Engineer: The target is a Bacillaceae protein of the universal stress protein family, and the site spans helical, loop and strand residues. The binder is a nanobody.

Target sequence: MFNKILLATDGSNDSFYAAERTVELAQANSKVEVHVIHVADHAKAKTSALQYWNSSTKLKRIEKVKPIIELLQKHEIPYQFHYLQGDPGPEIVKFANNHHFDLVMIGSKGKNKLQELVLGSVSHKVAKRVQSPVMIVKSNAKQRTTNPVPFPESQSATK

Starting nanobody: EVQLLESGGGEVQPGGSLRLSCAASGFTFRILAMSWYRQAPGKQREWVSTITSDGSTKYAESVKGRFTISRDNAKNTLYLQMSSLRAEDTAVYYCATSFTTDNPYDELFIDKWGQGTLVTVKP

Predicted complex (target, then binder):
Amino acid sequence: MFNKILLATDGSNDSFYAAERTVELAQANSKVEVHVIHVADHAKAKTSALQYWNSSTKLKRIEKVKPIIELLQKHEIPYQFHYLQGDPGPEIVKFANNHHFDLVMIGSKGKNKLQELVLGSVSHKVAKRVQSPVMIVKSNAKQRTTNPVPFPESQSATK
Amino acid sequence: EVQLLESGGGEVQPGGSLRLSCAASGFTFRILAMSWYRQAPGKQREWVSTITSDGSTKYAESVKGRFTISRDNAKNTLYLQMSSLRAEDTAVYYCATSFTTDNPYDELFIDKWGQGTLVTVKP
Repeated sequence: MFNKILLATDGSNDSFYAAERTVELAQANSKVEVHVIHVADHAKAKTSALQYWNSSTKLKRIEKVKPIIELLQKHEIPYQFHYLQGDPGPEIVKFANNHHFDLVMIGSKGKNKLQELVLGSVSHKVAKRVQSPVMIVKSNAKQRTTNPVPFPESQSATK
Repeated sequence: EVQLLESGGGEVQPGGSLRLSCAASGFTFRILAMSWYRQAPGKQREWVSTITSDGSTKYAESVKGRFTISRDNAKNTLYLQMSSLRAEDTAVYYCATSFTTDNPYDELFIDKWGQGTLVTVKP
């Protein structure tokens, strides 16, 4: 079912957790085609001189996404990496819809406790406007502090 | 440890041919895009060609039609077949691993470099 997966990343911890889930999906199906997209919003400088001088900024952004690429390499997952410039939400939506992905993977941007139940603006736009299924991965899934609540004893169909 | 070792350089007359090889080790060769770059004396290093993990190829305009990039995933080896060589092709040729195919000319996306092999086309 999921043969072509797009992982959107800004290099954050949430996007790293999304990358880990992408590895798991790709390991379950060796025919999965994995694409990683990063959209750099700081390259929208108002002058062309700033665009020519942004090599150090581009290097810093590449370094932020390197751990995700290294995770894919470590697990021997074939991938293609796409580095684009623009507004991240719209550009991810456009890329995802134009290239007909089966699944889009993205982190939730779990920033602080007040924002843990609220999607980041990019994740919200992707979930709203991408035409394929979207999986939003939250960082707090690894930080459980309570025991699971047991399910009640099954009630039979007589009720 | 990732290692890239180029070989096959040497002297050749104009119009001649050479085949460069790059032996790769210390990583999963078959999943990475691989590239050739070259640097003539006193000039900036320039992109020559890229081959993706699925075998798709791209070439710099200056070498298109004369050079052929290929890979043998069973031998972990990258190749560059060069023909119709010109004096302008004189350079040190480098094998490199790449993160991306979208911007093959941008060496900010290169992870590891080989040591290089010298190709000299006599005037």

Analyst: Every structure and outcome here is computed rather than measured. Numbering is sequential along each chain, and each candidate is compared with the template, the best design so far.

Engineer: What does Ile31Tyr/Leu32Gly do in the binder's CDR1?

Analyst: Predicted affinity falls. Ile31 rests against target Gln73, Glu76 and Pro78, and Leu32 against target Gln73 and Tyr79. The candidate cannot be placed reliably, and the two effects cannot be separated.

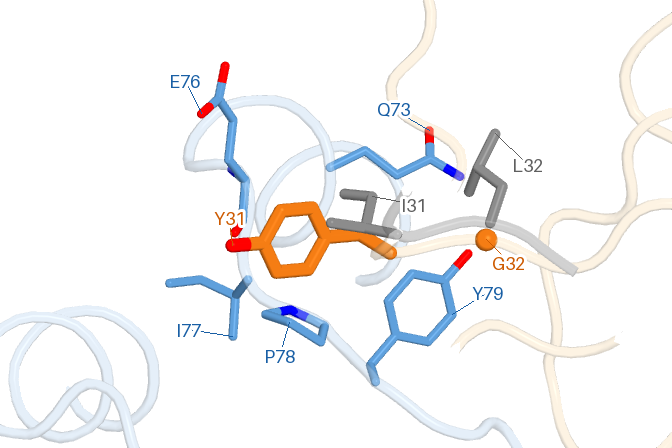
Ile31Tyr/Leu32Gly overlaid on the template's pose, with old side chains gray, new ones orange, and target residues, including Gln73, Glu76 and Tyr79, blue. These views use one predicted model apiece and draw its polar contacts as dashes; a bond that most other predictions lack is treated as absent in the text.

Engineer: And Asn103Tyr, in CDR3?

Analyst: It is expected to hurt. Asn103 only grazes target Tyr83, and the candidate's binding mode is uncertain, so the contacts offer no explanation.

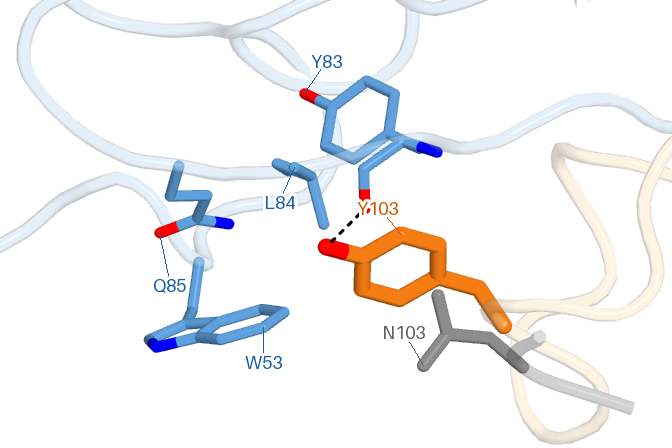
Asn103Tyr with target Trp53, Tyr83, Leu84 and Gln85.

Engineer: What about Asp102Glu, next door?

Analyst: It comes out behind in the prediction. Asp102 lies against target His82 and hydrogen-bonds to it. Glutamate keeps the charge but yields no dependable pose, suggesting that length matters.

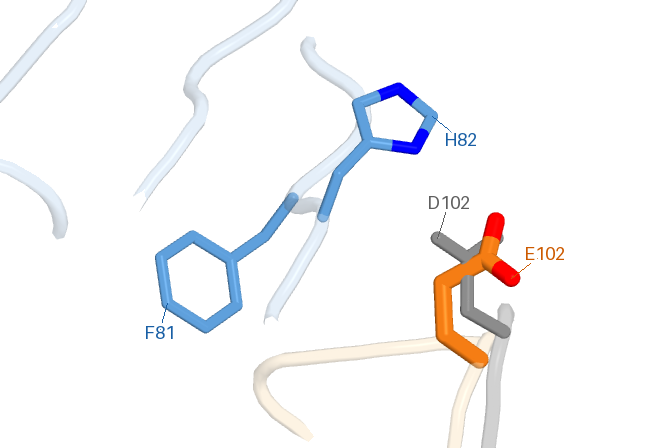
Asp102Glu with target Phe81 and His82.

Engineer: How does Leu32Thr fare?

Analyst: Predicted affinity rises, and this becomes the template. Leucine's packing against target Gln73 and Tyr79 gives way to a light touch on Gln73, and binder Thr28 loses its hydrogen bond to target Glu76. These losses don't explain the gain, though a small polar residue may suit the neighboring glutamine.

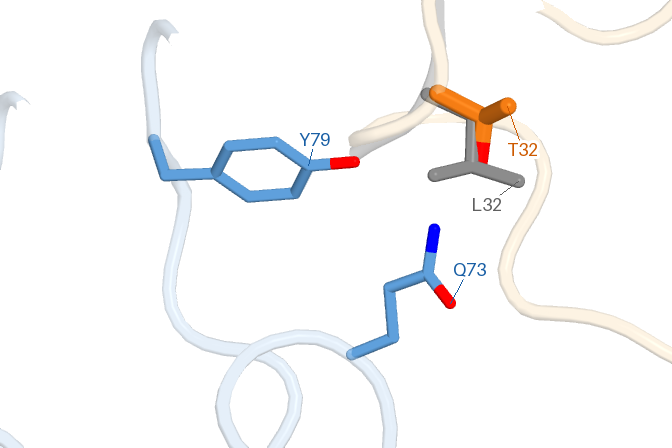
Leu32Thr with target Gln73 and Tyr79.

Engineer: What happens with Phe99Ile/Asp102Gly in CDR3?

Analyst: It is computed to be strongly unfavorable. Phe99 contacts target Ile62, Lys66, Ile69 and Phe81, while Asp102 bonds to target His82. No trustworthy pose emerges. Glycine has no side chain to offer the histidine, but either substitution could be responsible.

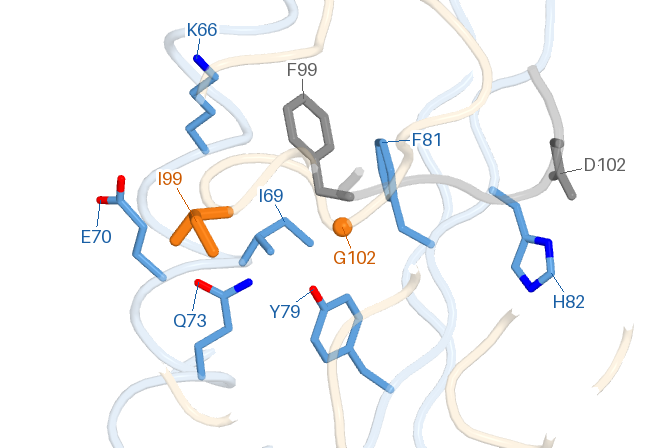
Phe99Ile/Asp102Gly overlaid on the template's pose, with target Lys66, Ile69, Phe81 and His82.

Engineer: And Phe99Leu?

Analyst: Predicted affinity rises sharply, so Leu99 joins Thr32 in the template. Of the ring's partners, leucine keeps only target Lys66. In CDR1, however, Thr32 gains a hydrogen bond to target Gln73, and Thr28 bonds to that glutamine too, involving each residue's backbone. The smaller side chain may let CDR1 settle more snugly.

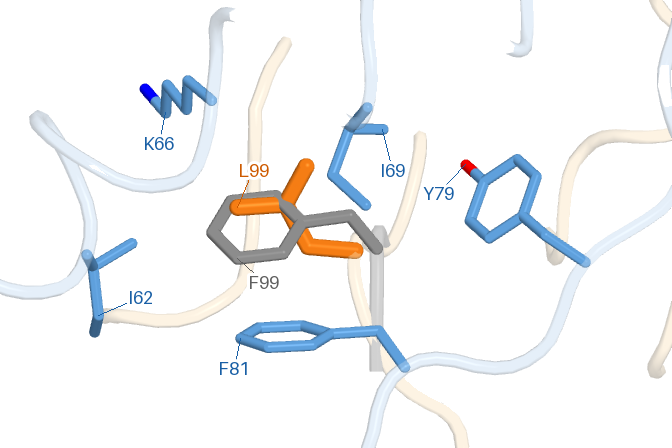
Phe99Leu with target Ile62, Lys66, Ile69 and Phe81.

Engineer: What does Thr101Glu do in CDR3?

Analyst: It comes out far behind in the prediction. Thr101 has no persistent target contact, and glutamate merely brushes target Gln80. Binder Thr32 and the Thr28 backbone lose their hydrogen bonds to target Gln73, so the cost may arise in CDR1.

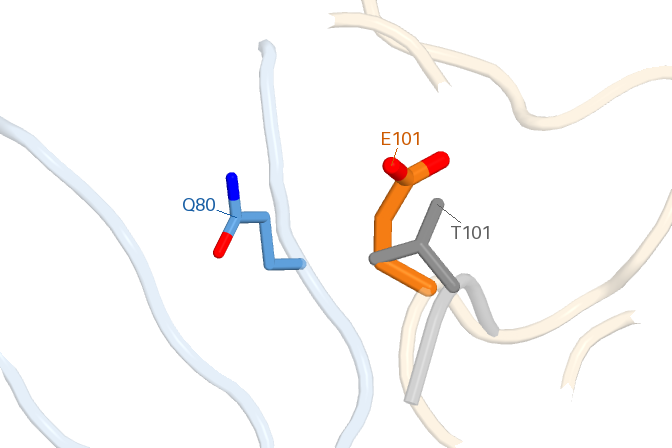
Thr101Glu with target Gln80.

Engineer: How about Thr28Tyr in CDR1?

Analyst: It is expected to hurt considerably. Tyrosine keeps contact with target Glu76 and reaches Pro78, but gives up threonine's hydrogen bonds to Gln73. Binder Arg30 loses its salt bridge to target Glu76, and binder Ile31 trades target Gln73 and Glu76 for Tyr79. Added packing, including binder Leu99 against target Ile69, apparently cannot replace the polar contacts.

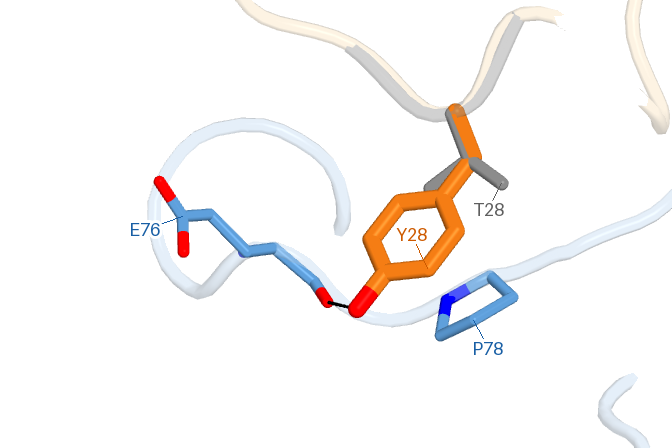
Thr28Tyr with target Glu76 and Pro78, the template overlaid on the candidate's pose.

Engineer: And Ile31Arg/Thr100Tyr, across both loops?

Analyst: Predicted affinity falls steeply. Ile31 sits against target Gln73, Glu76 and Pro78, while Thr100 touches target Phe81 and hydrogen-bonds to its backbone. Either larger replacement might crowd the interface, but no reliable pose shows how.

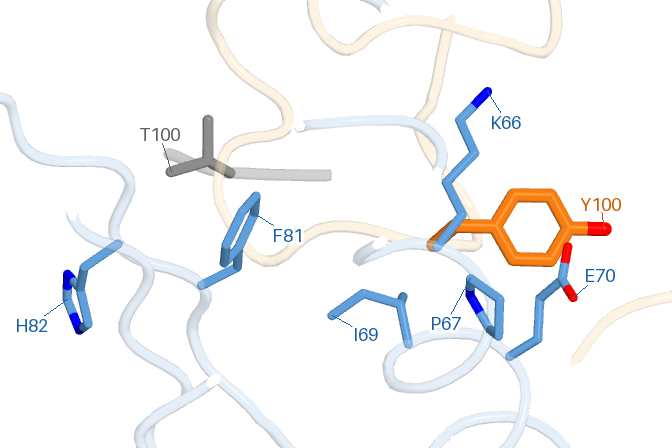
Thr100Tyr overlaid on the template's pose, with target Lys66, Ile69, Glu70 and Phe81.

Engineer: What about Thr100Glu?

Analyst: It is computed to be highly unfavorable. Threonine's side-chain bond to target Phe81 becomes a bond between backbones, and Glu100 touches target Tyr79, bonding to it through its own backbone. Binder Leu99 shifts from target Lys66 to Ile69 and Phe81, binder Asp102 loses its bond to target His82, and binder Asp111 approaches the similarly charged target Glu70. That rearrangement probably outweighs the new contacts.

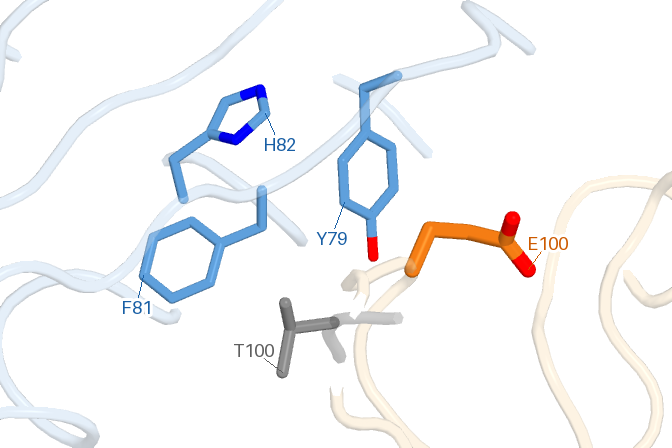
Thr100Glu with target Tyr79, Phe81 and His82.

Engineer: Farther along CDR3, how does Phe109Gln fare?

Analyst: It lands far behind in the prediction. Phe109 nestles among target Lys58, Ile62, Phe81 and Tyr83. The candidate has no convincing placement, plausibly because a polar amide covers this largely hydrophobic patch poorly.

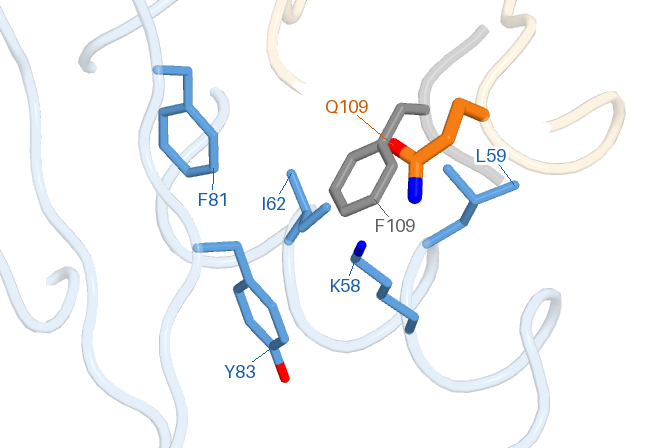
Phe109Gln with target Lys58, Ile62, Phe81 and Tyr83.

Engineer: What happens with Thr32Leu/Thr100Asn?

Analyst: Predicted affinity drops a long way. Leucine touches target Gln73 without threonine's hydrogen bond, and binder Thr28 loses its bonds there too. Asn100 replaces threonine's side-chain bond to target Phe81 with one between backbones, and also bonds to the backbone of target Tyr79. Losing the Gln73 network may be the cost, though neither substitution is isolated on this template.

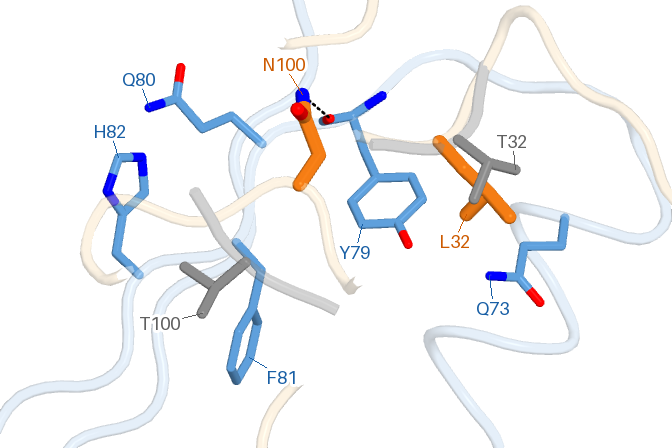
Thr32Leu/Thr100Asn with target Gln73, Tyr79 and Phe81.

Engineer: And Arg30Gln in CDR1?

Analyst: It is expected to hurt. Arginine forms a salt bridge with target Glu76, which neutral glutamine hardly reaches. The backbone of binder Thr28 also loses its bond to target Gln73, so the charge pair may help position the loop.

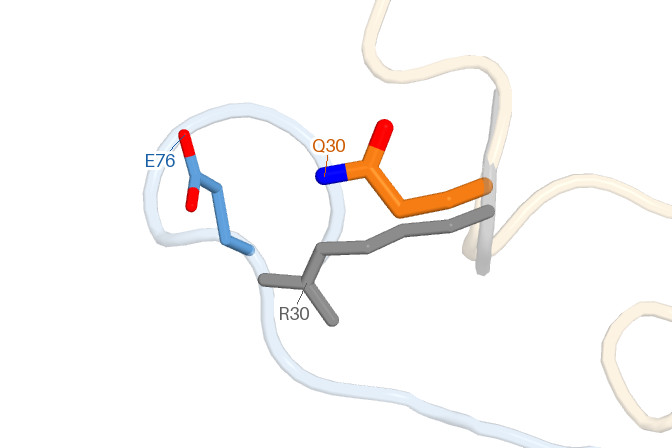
Arg30Gln with target Glu76.

Engineer: How about Ile31Trp/Asp106Tyr?

Analyst: The pair is computed to be very unfavorable. A bulky ring replaces the isoleucine lying against target Gln73, Glu76 and Pro78, and CDR3 gives up the aspartate that forms a salt bridge with target Lys58. The pose is unresolved, and either crowding or the lost charge could contribute.

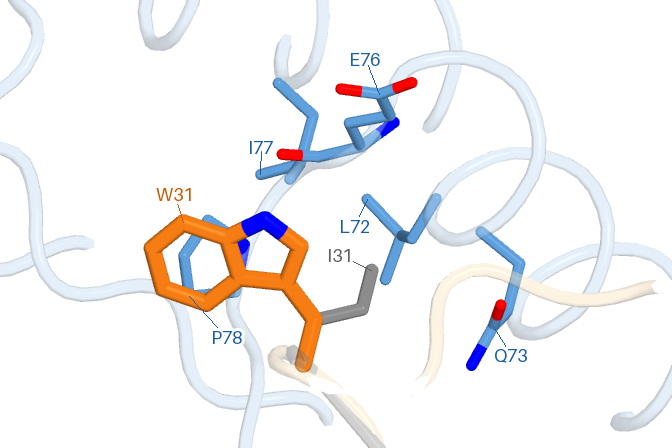
Ile31Trp overlaid on the template's pose, with target Gln73, Glu76 and Pro78.

Engineer: What does Leu99Ser do?

Analyst: Predicted affinity falls sharply. Leucine leans on target Lys66, whereas serine gives no credible pose. Since leucine also outranks phenylalanine, this position seems to need a moderately sized nonpolar group, perhaps to meet the lysine's hydrocarbon stem.

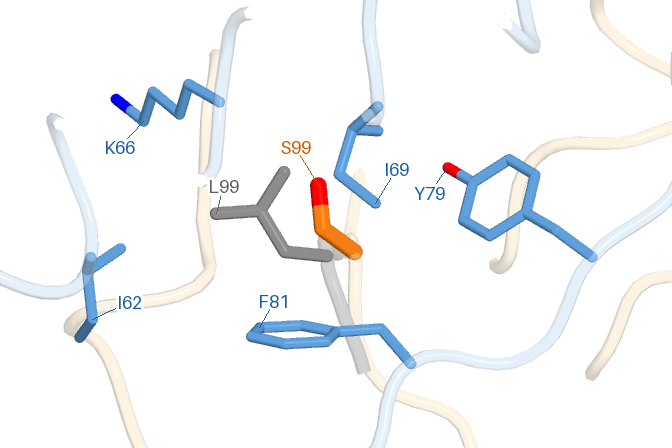
Leu99Ser overlaid on the template's pose, with target Ile62, Lys66, Ile69 and Phe81.

Engineer: And Ser53Thr/Thr101Glu, in CDR2 and CDR3?

Analyst: It comes out ahead in the prediction, and both substitutions enter the template. Neither original residue holds a steady contact. Now Thr53 skims target Gln80, Glu101 hydrogen-bonds to it, and binder Asp111 gains contact with target Lys66. Thr101Glu alone is strongly disfavored on the same template, so Thr53 may help orient the glutamate, although Ser53Thr is untested by itself.

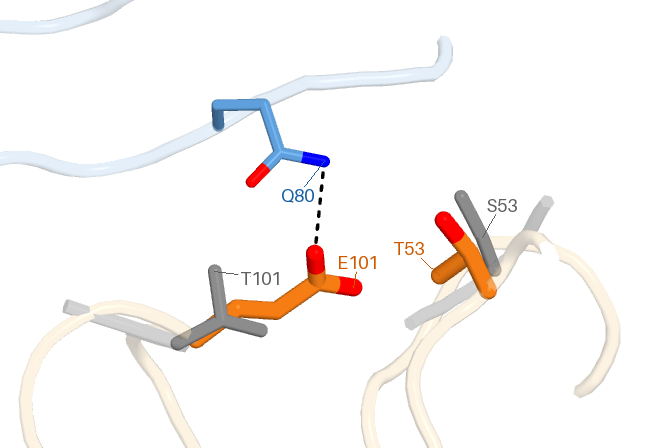
Ser53Thr/Thr101Glu with target Gln80.

Engineer: Which design is best overall?

Analyst: The one carrying Leu32Thr/Ser53Thr/Phe99Leu/Thr101Glu. Its predicted affinity is far above that of the starting nanobody, and its interface is modelled with confidence.

Final sequence: EVQLLESGGGEVQPGGSLRLSCAASGFTFRITAMSWYRQAPGKQREWVSTITTDGSTKYAESVKGRFTISRDNAKNTLYLQMSSLRAEDTAVYYCATSLTEDNPYDELFIDKWGQGTLVTVKP

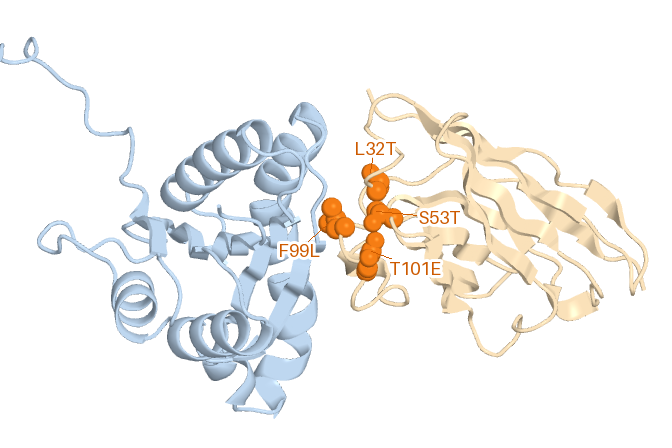
The whole final complex, with the target pale blue, the binder pale orange, and side chains that differ from the start as orange spheres.

Engineer: So what does this target want from a binder?

Analyst: In CDR1, the predictions favor small hydrogen-bonding threonines at 28 and 32 facing target Gln73, and a positive Arg30 opposite target Glu76. Ile31 supplies compact packing. Its larger replacements all fare worse, though always alongside another substitution.

In CDR3, they favor a medium hydrophobic Leu99 against target Lys66 and an aromatic Phe109 on the target's Ile62, Phe81 and Tyr83 patch. Along the target strand, they favor binder Thr100 for the Phe81 backbone, a short acidic Asp102 for His82, and Glu101 for Gln80, provided Thr53 accompanies it. Binder Asp106 and Asp111 form salt bridges with target Lys58 and Lys66, respectively, though neither is varied alone.

The predictions argue against tyrosine at 28 or 103, a neutral residue at 30, longer side chains at 100 or 102, and polar replacements at 99 or 109. Extra local contacts are not expected to help when they cost the hydrogen bonds to target Gln73 or His82.